Scientist: The target is a eukaryotic D-isomer specific 2-hydroxyacid dehydrogenase catalytic domain-containing protein.

Target sequence: MTGKQEVLVFGEIRHAKRSFEELKERYEFKEFNSTKNDFLLEATTKYENVVAILLAHGADQIIDKFDTETLDALSPAVNVILVIGNASELVDVKAATENGVFVADTSTNSQLTEEEIEQTILENLDFALITGVPKNPVNEIEKVSEAAANKTTDIVASTSELNELDYSDIQITI

Starting minibinder sequence: SEKEERRKEIEKEIDLILEGFRIVNKAERKLMMSIQNLEAEGSSEENKKKVKELEENIEELKKARDKLKEMLKIKLDMLQ

Modelled complex:
Amino acid sequence: MTGKQEVLVFGEIRHAKRSFEELKERYEFKEFNSTKNDFLLEATTKYENVVAILLAHGADQIIDKFDTETLDALSPAVNVILVIGNASELVDVKAATENGVFVADTSTNSQLTEEEIEQTILENLDFALITGVPKNPVNEIEKVSEAAANKTTDIVASTSELNELDYSDIQITI
Amino acid sequence: SEKEERRKEIEKEIDLILEGFRIVNKAERKLMMSIQNLEAEGSSEENKKKVKELEENIEELKKARDKLKEMLKIKLDMLQ
Repeated sequence: MTGKQEVLVFGEIRHAKRSFEELKERYEFKEFNSTKNDFLLEATTKYENVVAILLAHGADQIIDKFDTETLDALSPAVNVILVIGNASELVDVKAATENGVFVADTSTNSQLTEEEIEQTILENLDFALITGVPKNPVNEIEKVSEAAANKTTDIVASTSELNELDYSDIQITI
Repeated sequence: SEKEERRKEIEKEIDLILEGFRIVNKAERKLMMSIQNLEAEGSSEENKKKVKELEENIEELKKARDKLKEMLKIKLDMLQ
């Protein structure tokens, strides 16, 4: 384990490559270029330590949208999704909010060059990795009520039966 | 074929395991968010006790996720 915070990237940084290379010195960037089904299989395993997702140019060609199913599958370590362009086109922002995931994009920067847009999102990624919160998120994370936490405790009780099973002893056949 | 039907049955089991991940991951996120809220309120003894209880529940969810990873590995190996 490198000790670097991990970022999962969909698509490409096309213009701000120097800025991106500087971030690679501080953070580990993993590229995803497979199917949604592969992502669902890998999100909690291969990518369990990912803390941020960057949806760059061409991300829509890799995954159509971060919908409820995709967002619910994310490792609990993921705090933020950063989007080049308009976040609502690639992310179900309501579902991200319900999962406690901040979303930020570049949709309000209409006068910037493509390089400046990429620099802005990369600077915001760096800020979010340092502070835990992006600049200018498109959503607000609501406080979890005590009632909602108690309801989640019921889910924990349901998993206790699973934790007591020893699949090596009970399911000898594979 | 019988082989194809067995393969489809394993894939259905994998889908159920993936649903399990989604449930466990979402539950853990909600508990982590609740801990953040309690810590932002301050370090009263009541809040410290509540945080400890939530941390214990998170540990149970991590154990459940580890079991789901074991189950997934077994099922993926069966597809080879």

The structures and binding outcomes here are all predicted, not measured.

The first step is R22I, in the binder's first helix. What happens?

Colleague: Arg22 rests against the target's Asp72 and Ala73. The swap is predicted to improve binding and becomes the baseline. Ile22 keeps only the Asp72 contact, while binder Arg65 gains one with target Pro76. These small shifts don't clearly explain the gain.

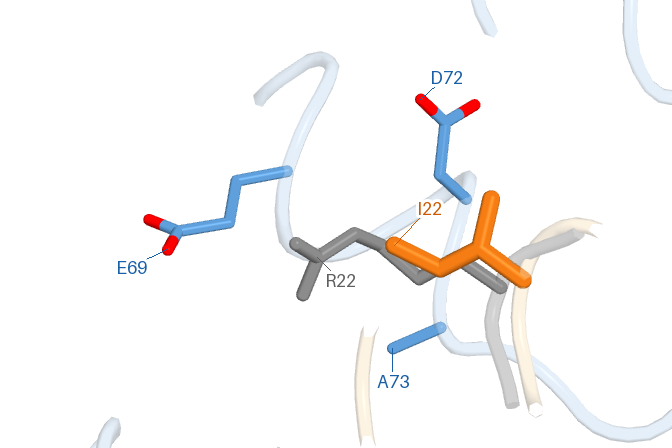
R22I, with the old side chain in gray, the new one in orange, and target Glu69, Asp72 and Ala73 in blue. Throughout, dashed lines are the polar contacts of just the one model drawn; the discussion ignores those that don't recur across predictions.

Scientist: What about K26T, one turn along?

Colleague: Lys26 lies against target Asp72 and forms a salt bridge with it. Predicted binding is weaker, so lysine stays. Threonine only grazes the target's Asp72 and Asn99, probably lacking both the reach and the charge to replace that pairing.

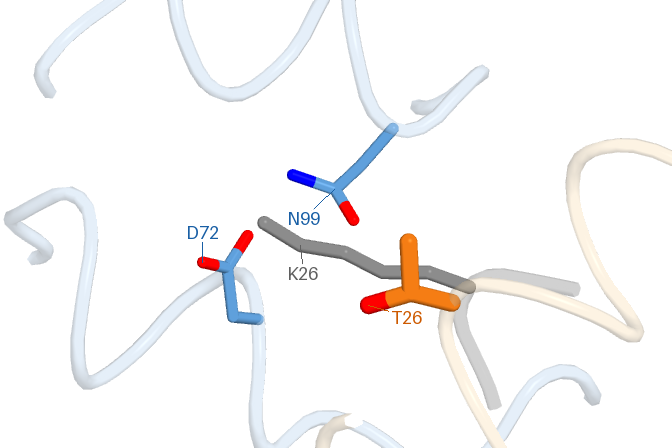
K26T beside target Asp72 and Asn99.

Scientist: And R29Q?

Colleague: Arg29 hydrogen-bonds to the target backbone at Ser75, Val78 and Asn99, and presses against Pro76 and Asn99. The swap is predicted to be severely damaging and is dropped. No reliable bound arrangement emerges. Shorter, neutral glutamine presumably cannot bridge backbone carbonyls as arginine's broad guanidinium group does.

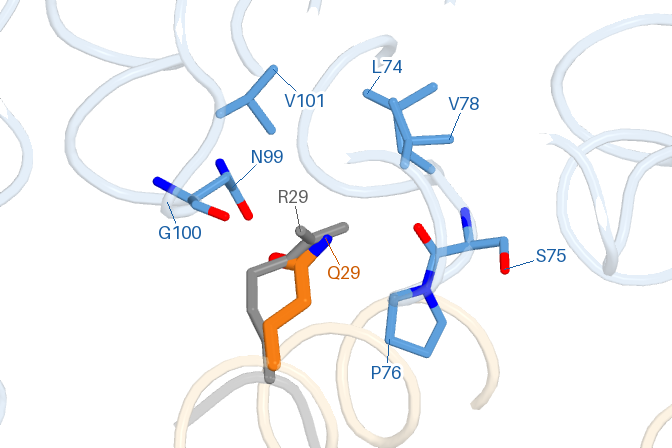
R29Q laid onto the earlier design's pose, near target Ser75, Pro76, Val78 and Asn99.

Scientist: How does L72K fare, in the binder's second helix?

Colleague: Leu72 only brushes the target's Leu41 and Thr45. Lysine is predicted to be advantageous and joins Ile22 in the baseline. It lies along both target residues, hydrogen-bonds to Thr45 and the Leu41 backbone, and forms a salt bridge with target Glu42. A slim hydrocarbon stem with a charged tip seems to suit this partly greasy, partly polar patch.

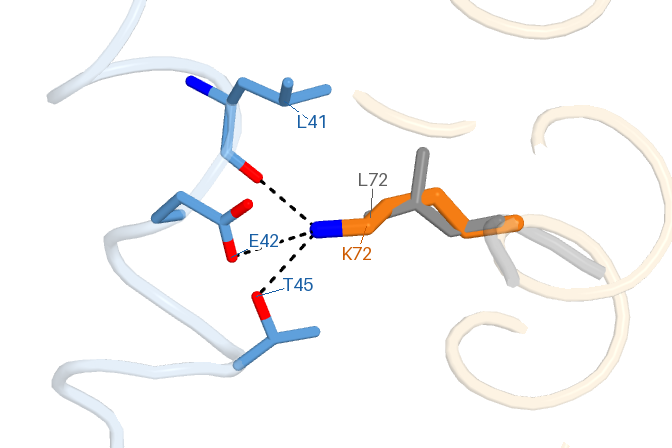
L72K beside target Leu41, Glu42 and Thr45.

Scientist: What does E53S do?

Colleague: Glu53 has no lasting contact with the target. The swap is predicted to be tolerated, without a gain, so the baseline stands. Serine makes no lasting contact either, which likely explains why losing the charge matters little.

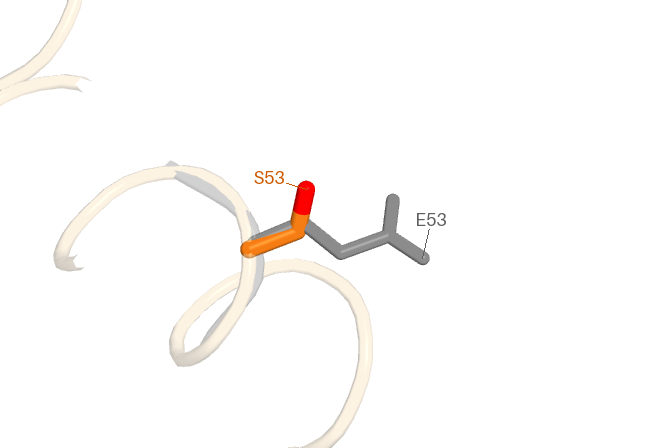
E53S, with no target residue close enough to be drawn.

Scientist: And K72W?

Colleague: Lys72 holds the target's Leu41, Glu42 and Thr45. Tryptophan is predicted to impair binding greatly, so lysine remains. The ring keeps only a contact with Thr45, and the lost salt bridge and hydrogen bonds probably outweigh contacts gained by binder Leu18 and Lys67.

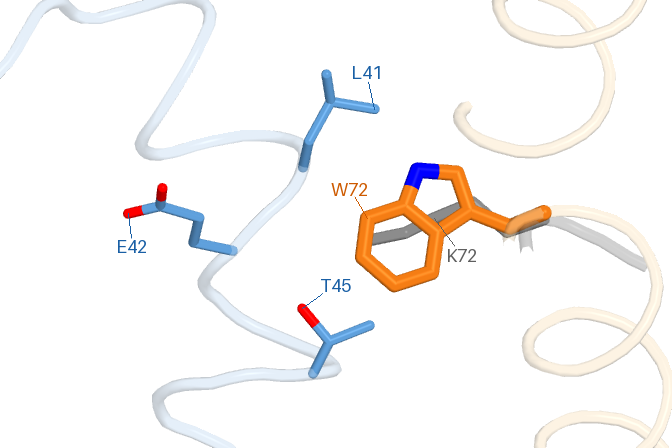
K72W beside target Leu41, Glu42 and Thr45.

Scientist: This step pairs K67I with E70W. What comes of it?

Colleague: Lys67 leans on target Tyr167, which Glu70 hardly reaches. Predicted binding is about the same, and neither swap is kept. Ile67 meets target Asn163 and Tyr167, and Trp70 meets target Ile170. However, binder Asn37 loses its hydrogen bond to the target's Val144 backbone, and binder Leu68 leaves target Leu162. Gains and losses may cancel.

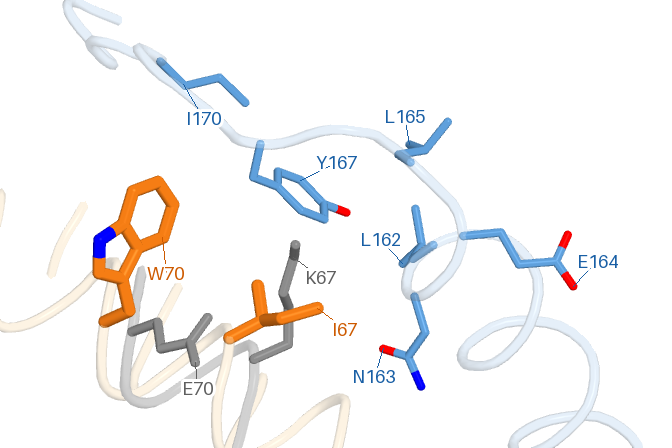
K67I and E70W near target Leu162, Asn163, Tyr167 and Ile170.

Scientist: Back in the first helix, how about K30I?

Colleague: Lys30 skims the target's Val144 and Thr152. Isoleucine is predicted to be tolerated, leaving the baseline as it is. It skims the same residues plus target Ala148 and Ala149, and binder Ala27 reaches target Ile155. These additions may be too light to matter.

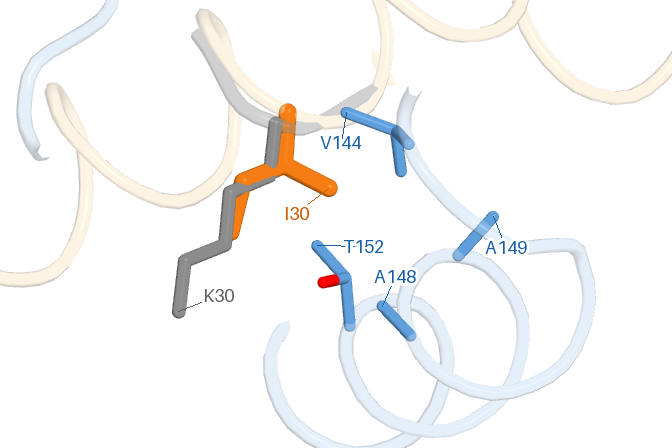
K30I near target Val144, Ala148, Ala149 and Thr152.

Scientist: What about E70V?

Colleague: Glu70 sits at the fringe of target Tyr167. Predicted binding is essentially unchanged, so glutamate stays. Valine settles against that tyrosine, and binder Lys67 gains hydrogen bonds to the target backbone at Leu162 and Asn163. The contacts don't explain why no benefit follows.

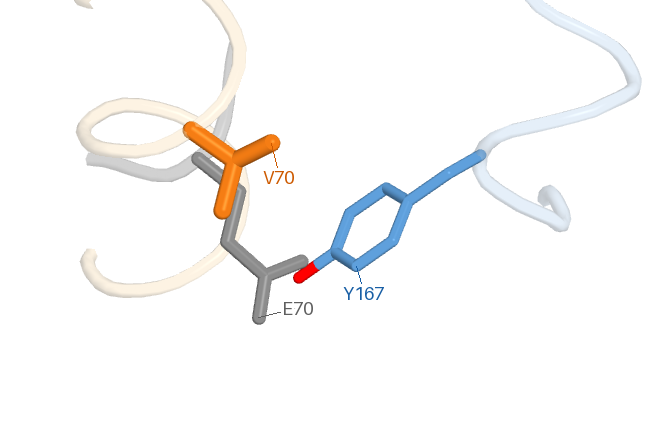
E70V beside target Tyr167.

Scientist: How does F21I turn out?

Colleague: Phe21 rests on target Thr44. Predicted binding is much weaker, and the swap is discarded. Isoleucine still touches Thr44, but binder Asn25 and Arg65 lose their contacts with it, and binder Lys72 no longer lies against target Leu41. Binder Ala27 and Lys69 gain contacts without making up the difference. The flat ring may set a spacing for its neighbours that a smaller, branched side chain cannot maintain.

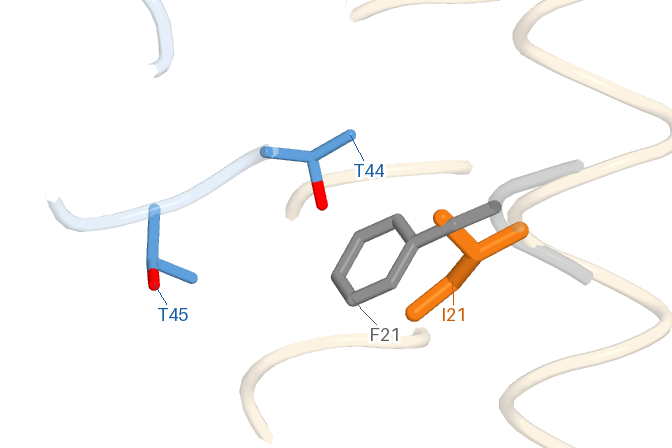
F21I beside target Thr44 and Thr45.

Scientist: And K69Y, on the second helix?

Colleague: Lys69 lies against target Thr45 and forms a salt bridge with target Glu48. Tyrosine is predicted to be highly damaging, so lysine stays. The variant cannot be placed on the target with any certainty. Losing the charge pair is a plausible cause, and the ring may also fit poorly.

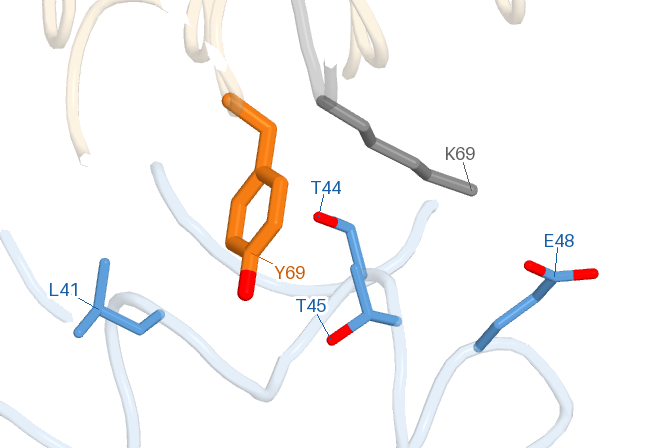
K69Y near target Leu41, Thr44, Thr45 and Glu48.

Scientist: What happens with L16I and K72L together?

Colleague: Leu16 just reaches target Ile172, while Lys72 has its network with target Leu41, Glu42 and Thr45. The pair is predicted to impair binding and is not kept. Ile16 has no stable contact, and Leu72 only brushes Leu41 and Thr45. Given the earlier L72K step, losing lysine's polar bonds is the likely cause, though L16I may contribute.

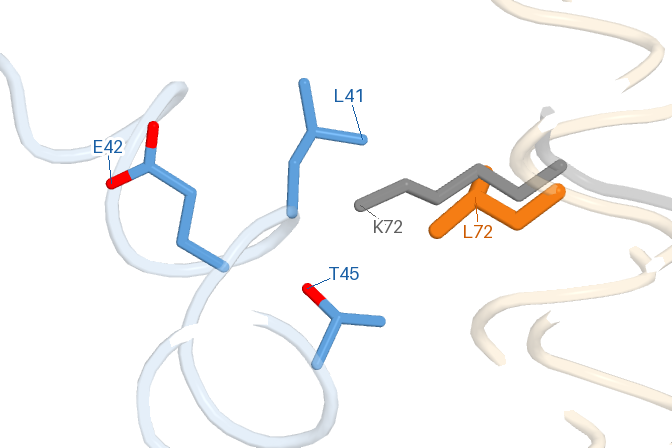
K72L beside target Leu41, Glu42 and Thr45.

Scientist: What about R65Y?

Colleague: Arg65 sits against target Thr44. Predicted binding is far weaker, and the baseline keeps arginine. There is no dependable pose from which to read new contacts. Perhaps a rigid ring cannot fit where the flexible arginine shares Thr44 with binder Phe21 and Asn25.

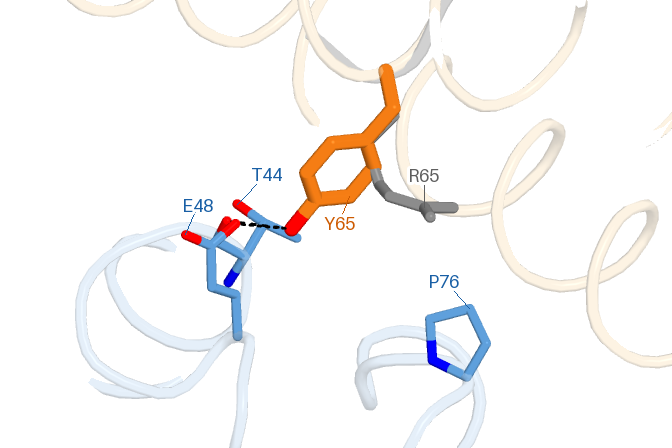
R65Y near target Thr44, Glu48 and Pro76.

Scientist: E70K reverses a charge. What follows?

Colleague: Glu70 has only its glancing contact with target Tyr167. The reversal is predicted to be tolerated, but isn't carried forward. Lysine finds no steady partner, although binder Ala27, Glu60 and Lys67 pick up contacts. With valine also neutral, as is tryptophan alongside K67I, this position seems to contribute little.

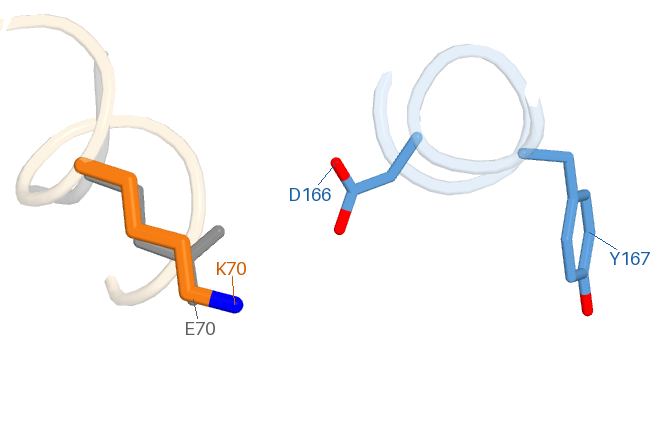
E70K near target Asp166 and Tyr167.

Scientist: And L31T with E60T?

Colleague: Leu31 rests on target Thr152, while Glu60 touches target Val156 and hydrogen-bonds to target Asn163. Predicted binding stays about level, so the baseline holds. Thr31 scarcely reaches Thr152. Thr60 meets the target's Val156 and Ser160 and bonds to Asn163 through its own backbone. Other contacts come and go, including the loss of binder Lys50's salt bridge to target Glu146, and may balance out.

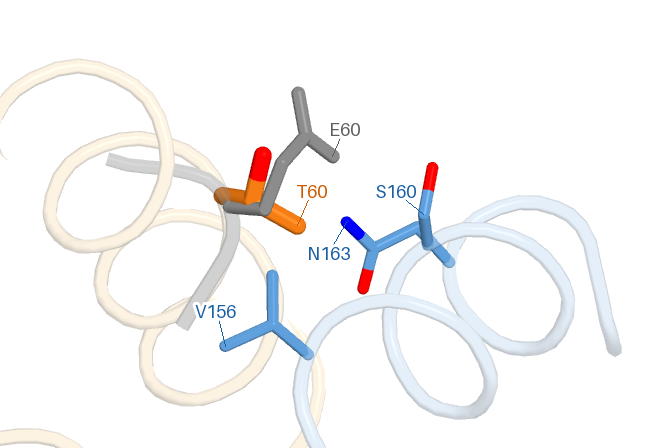
E60T near target Val156, Ser160 and Asn163.

Scientist: What does K67L do?

Colleague: Lys67 leans on target Tyr167. Leucine is predicted to be tolerated, with no gain to carry forward. It keeps that contact, suggesting that a hydrocarbon surface is enough here. Binder Asn25 loses a hydrogen bond to the target's Leu74 backbone and binder Lys50 loses its salt bridge, at no evident cost.

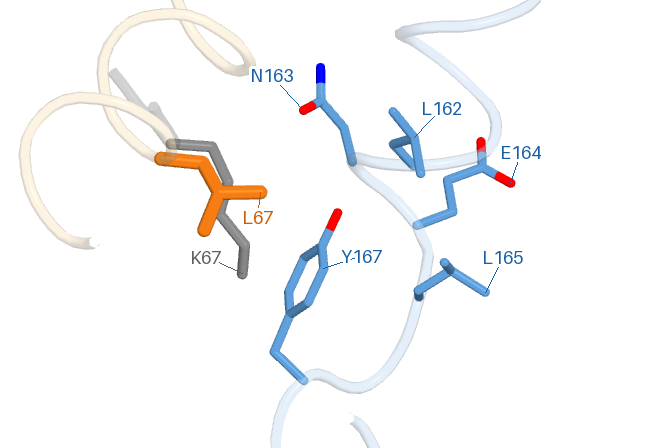
K67L near target Leu162, Asn163, Leu165 and Tyr167.

Scientist: How about I22R together with K30I?

Colleague: Ile22 touches target Asp72, and Lys30 skims target Val144 and Thr152. Predicted binding is stronger, and both swaps enter the baseline. Arg22 lies across the target's Glu69, Asp72 and Ala73, forming a salt bridge with Glu69, while Ile30 settles onto Thr152. Nearby, binder Leu18 reaches target Leu40 and binder Asn25 bonds to the Ala73 backbone.

K30I alone is neutral, which points to the new salt bridge. Yet isoleucine beats arginine in the first step, where that bridge is absent, so arginine's value probably depends on the rest of the binder.

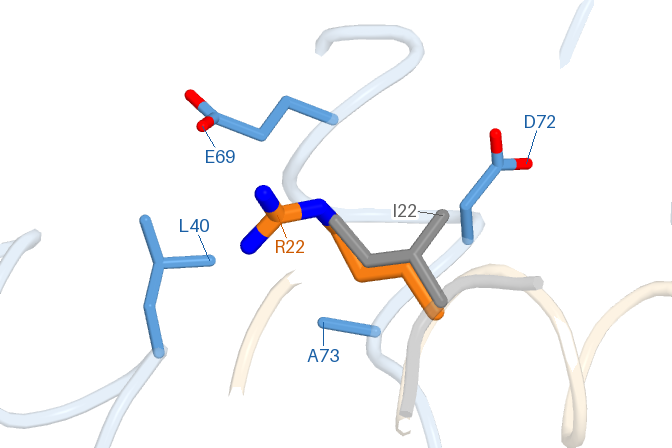
I22R near target Leu40, Glu69, Asp72 and Ala73.

Scientist: And K72Y on that baseline?

Colleague: Lys72 still engages the target's Leu41, Glu42 and Thr45. Tyrosine is predicted to impair binding sharply and is rejected. It touches only Leu41, with no salt bridge or hydrogen bonds, and binder Arg65 leaves target Pro76. Leucine also lacks those bonds but appears to cost less than either ring, so aromatic bulk may add its own penalty.

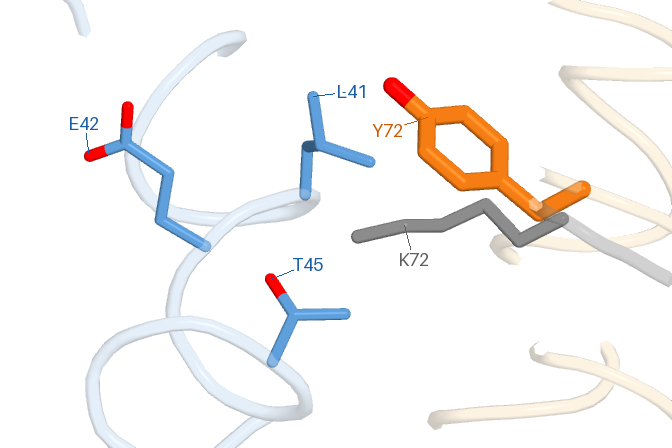
K72Y beside target Leu41, Glu42 and Thr45.

Scientist: Which design comes out best overall?

Colleague: The one carrying K30I and L72K, with binder position 22 back at its starting arginine. Its predicted binding is far stronger than the start's, and its modelled interface is well defined.

Final sequence: SEKEERRKEIEKEIDLILEGFRIVNKAERILMMSIQNLEAEGSSEENKKKVKELEENIEELKKARDKLKEMKKIKLDMLQ

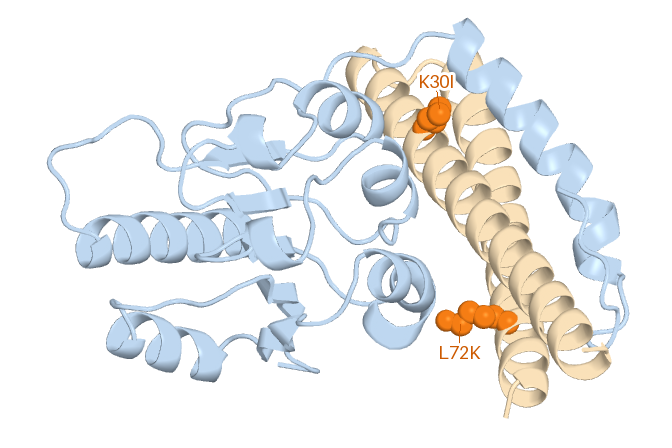
The whole final complex, with the target pale blue, the binder pale orange, and the side chains changed by K30I and L72K as orange spheres.

Scientist: So what does this target want from a binder?

Colleague: The predictions favor long, positively charged side chains where they can reach the target's acidic groups or backbone carbonyls. On the binder's first helix, Arg29 bonds to the backbone of target Ser75, Val78 and Asn99, and Lys26 pairs with target Asp72. On the second, Lys69 pairs with target Glu48, and Lys72 engages target Leu41, Glu42 and Thr45. Around target Thr44, they favor the binder's aromatic Phe21 and flexible Arg65. Binder Arg22, facing target Glu69, is favored in combination with hydrophobic Ile30 against target Thr152, though not in every background.

They disfavor short, neutral replacements at binder positions 26 and 29, isoleucine at 21, and the aromatic rings tried at 65, 69 and 72. Binder positions 53, 67 and 70 accept the changes tried, as do 31 and 60 when changed together, but extra hydrophobic contact around target Tyr167 brings no predicted gain.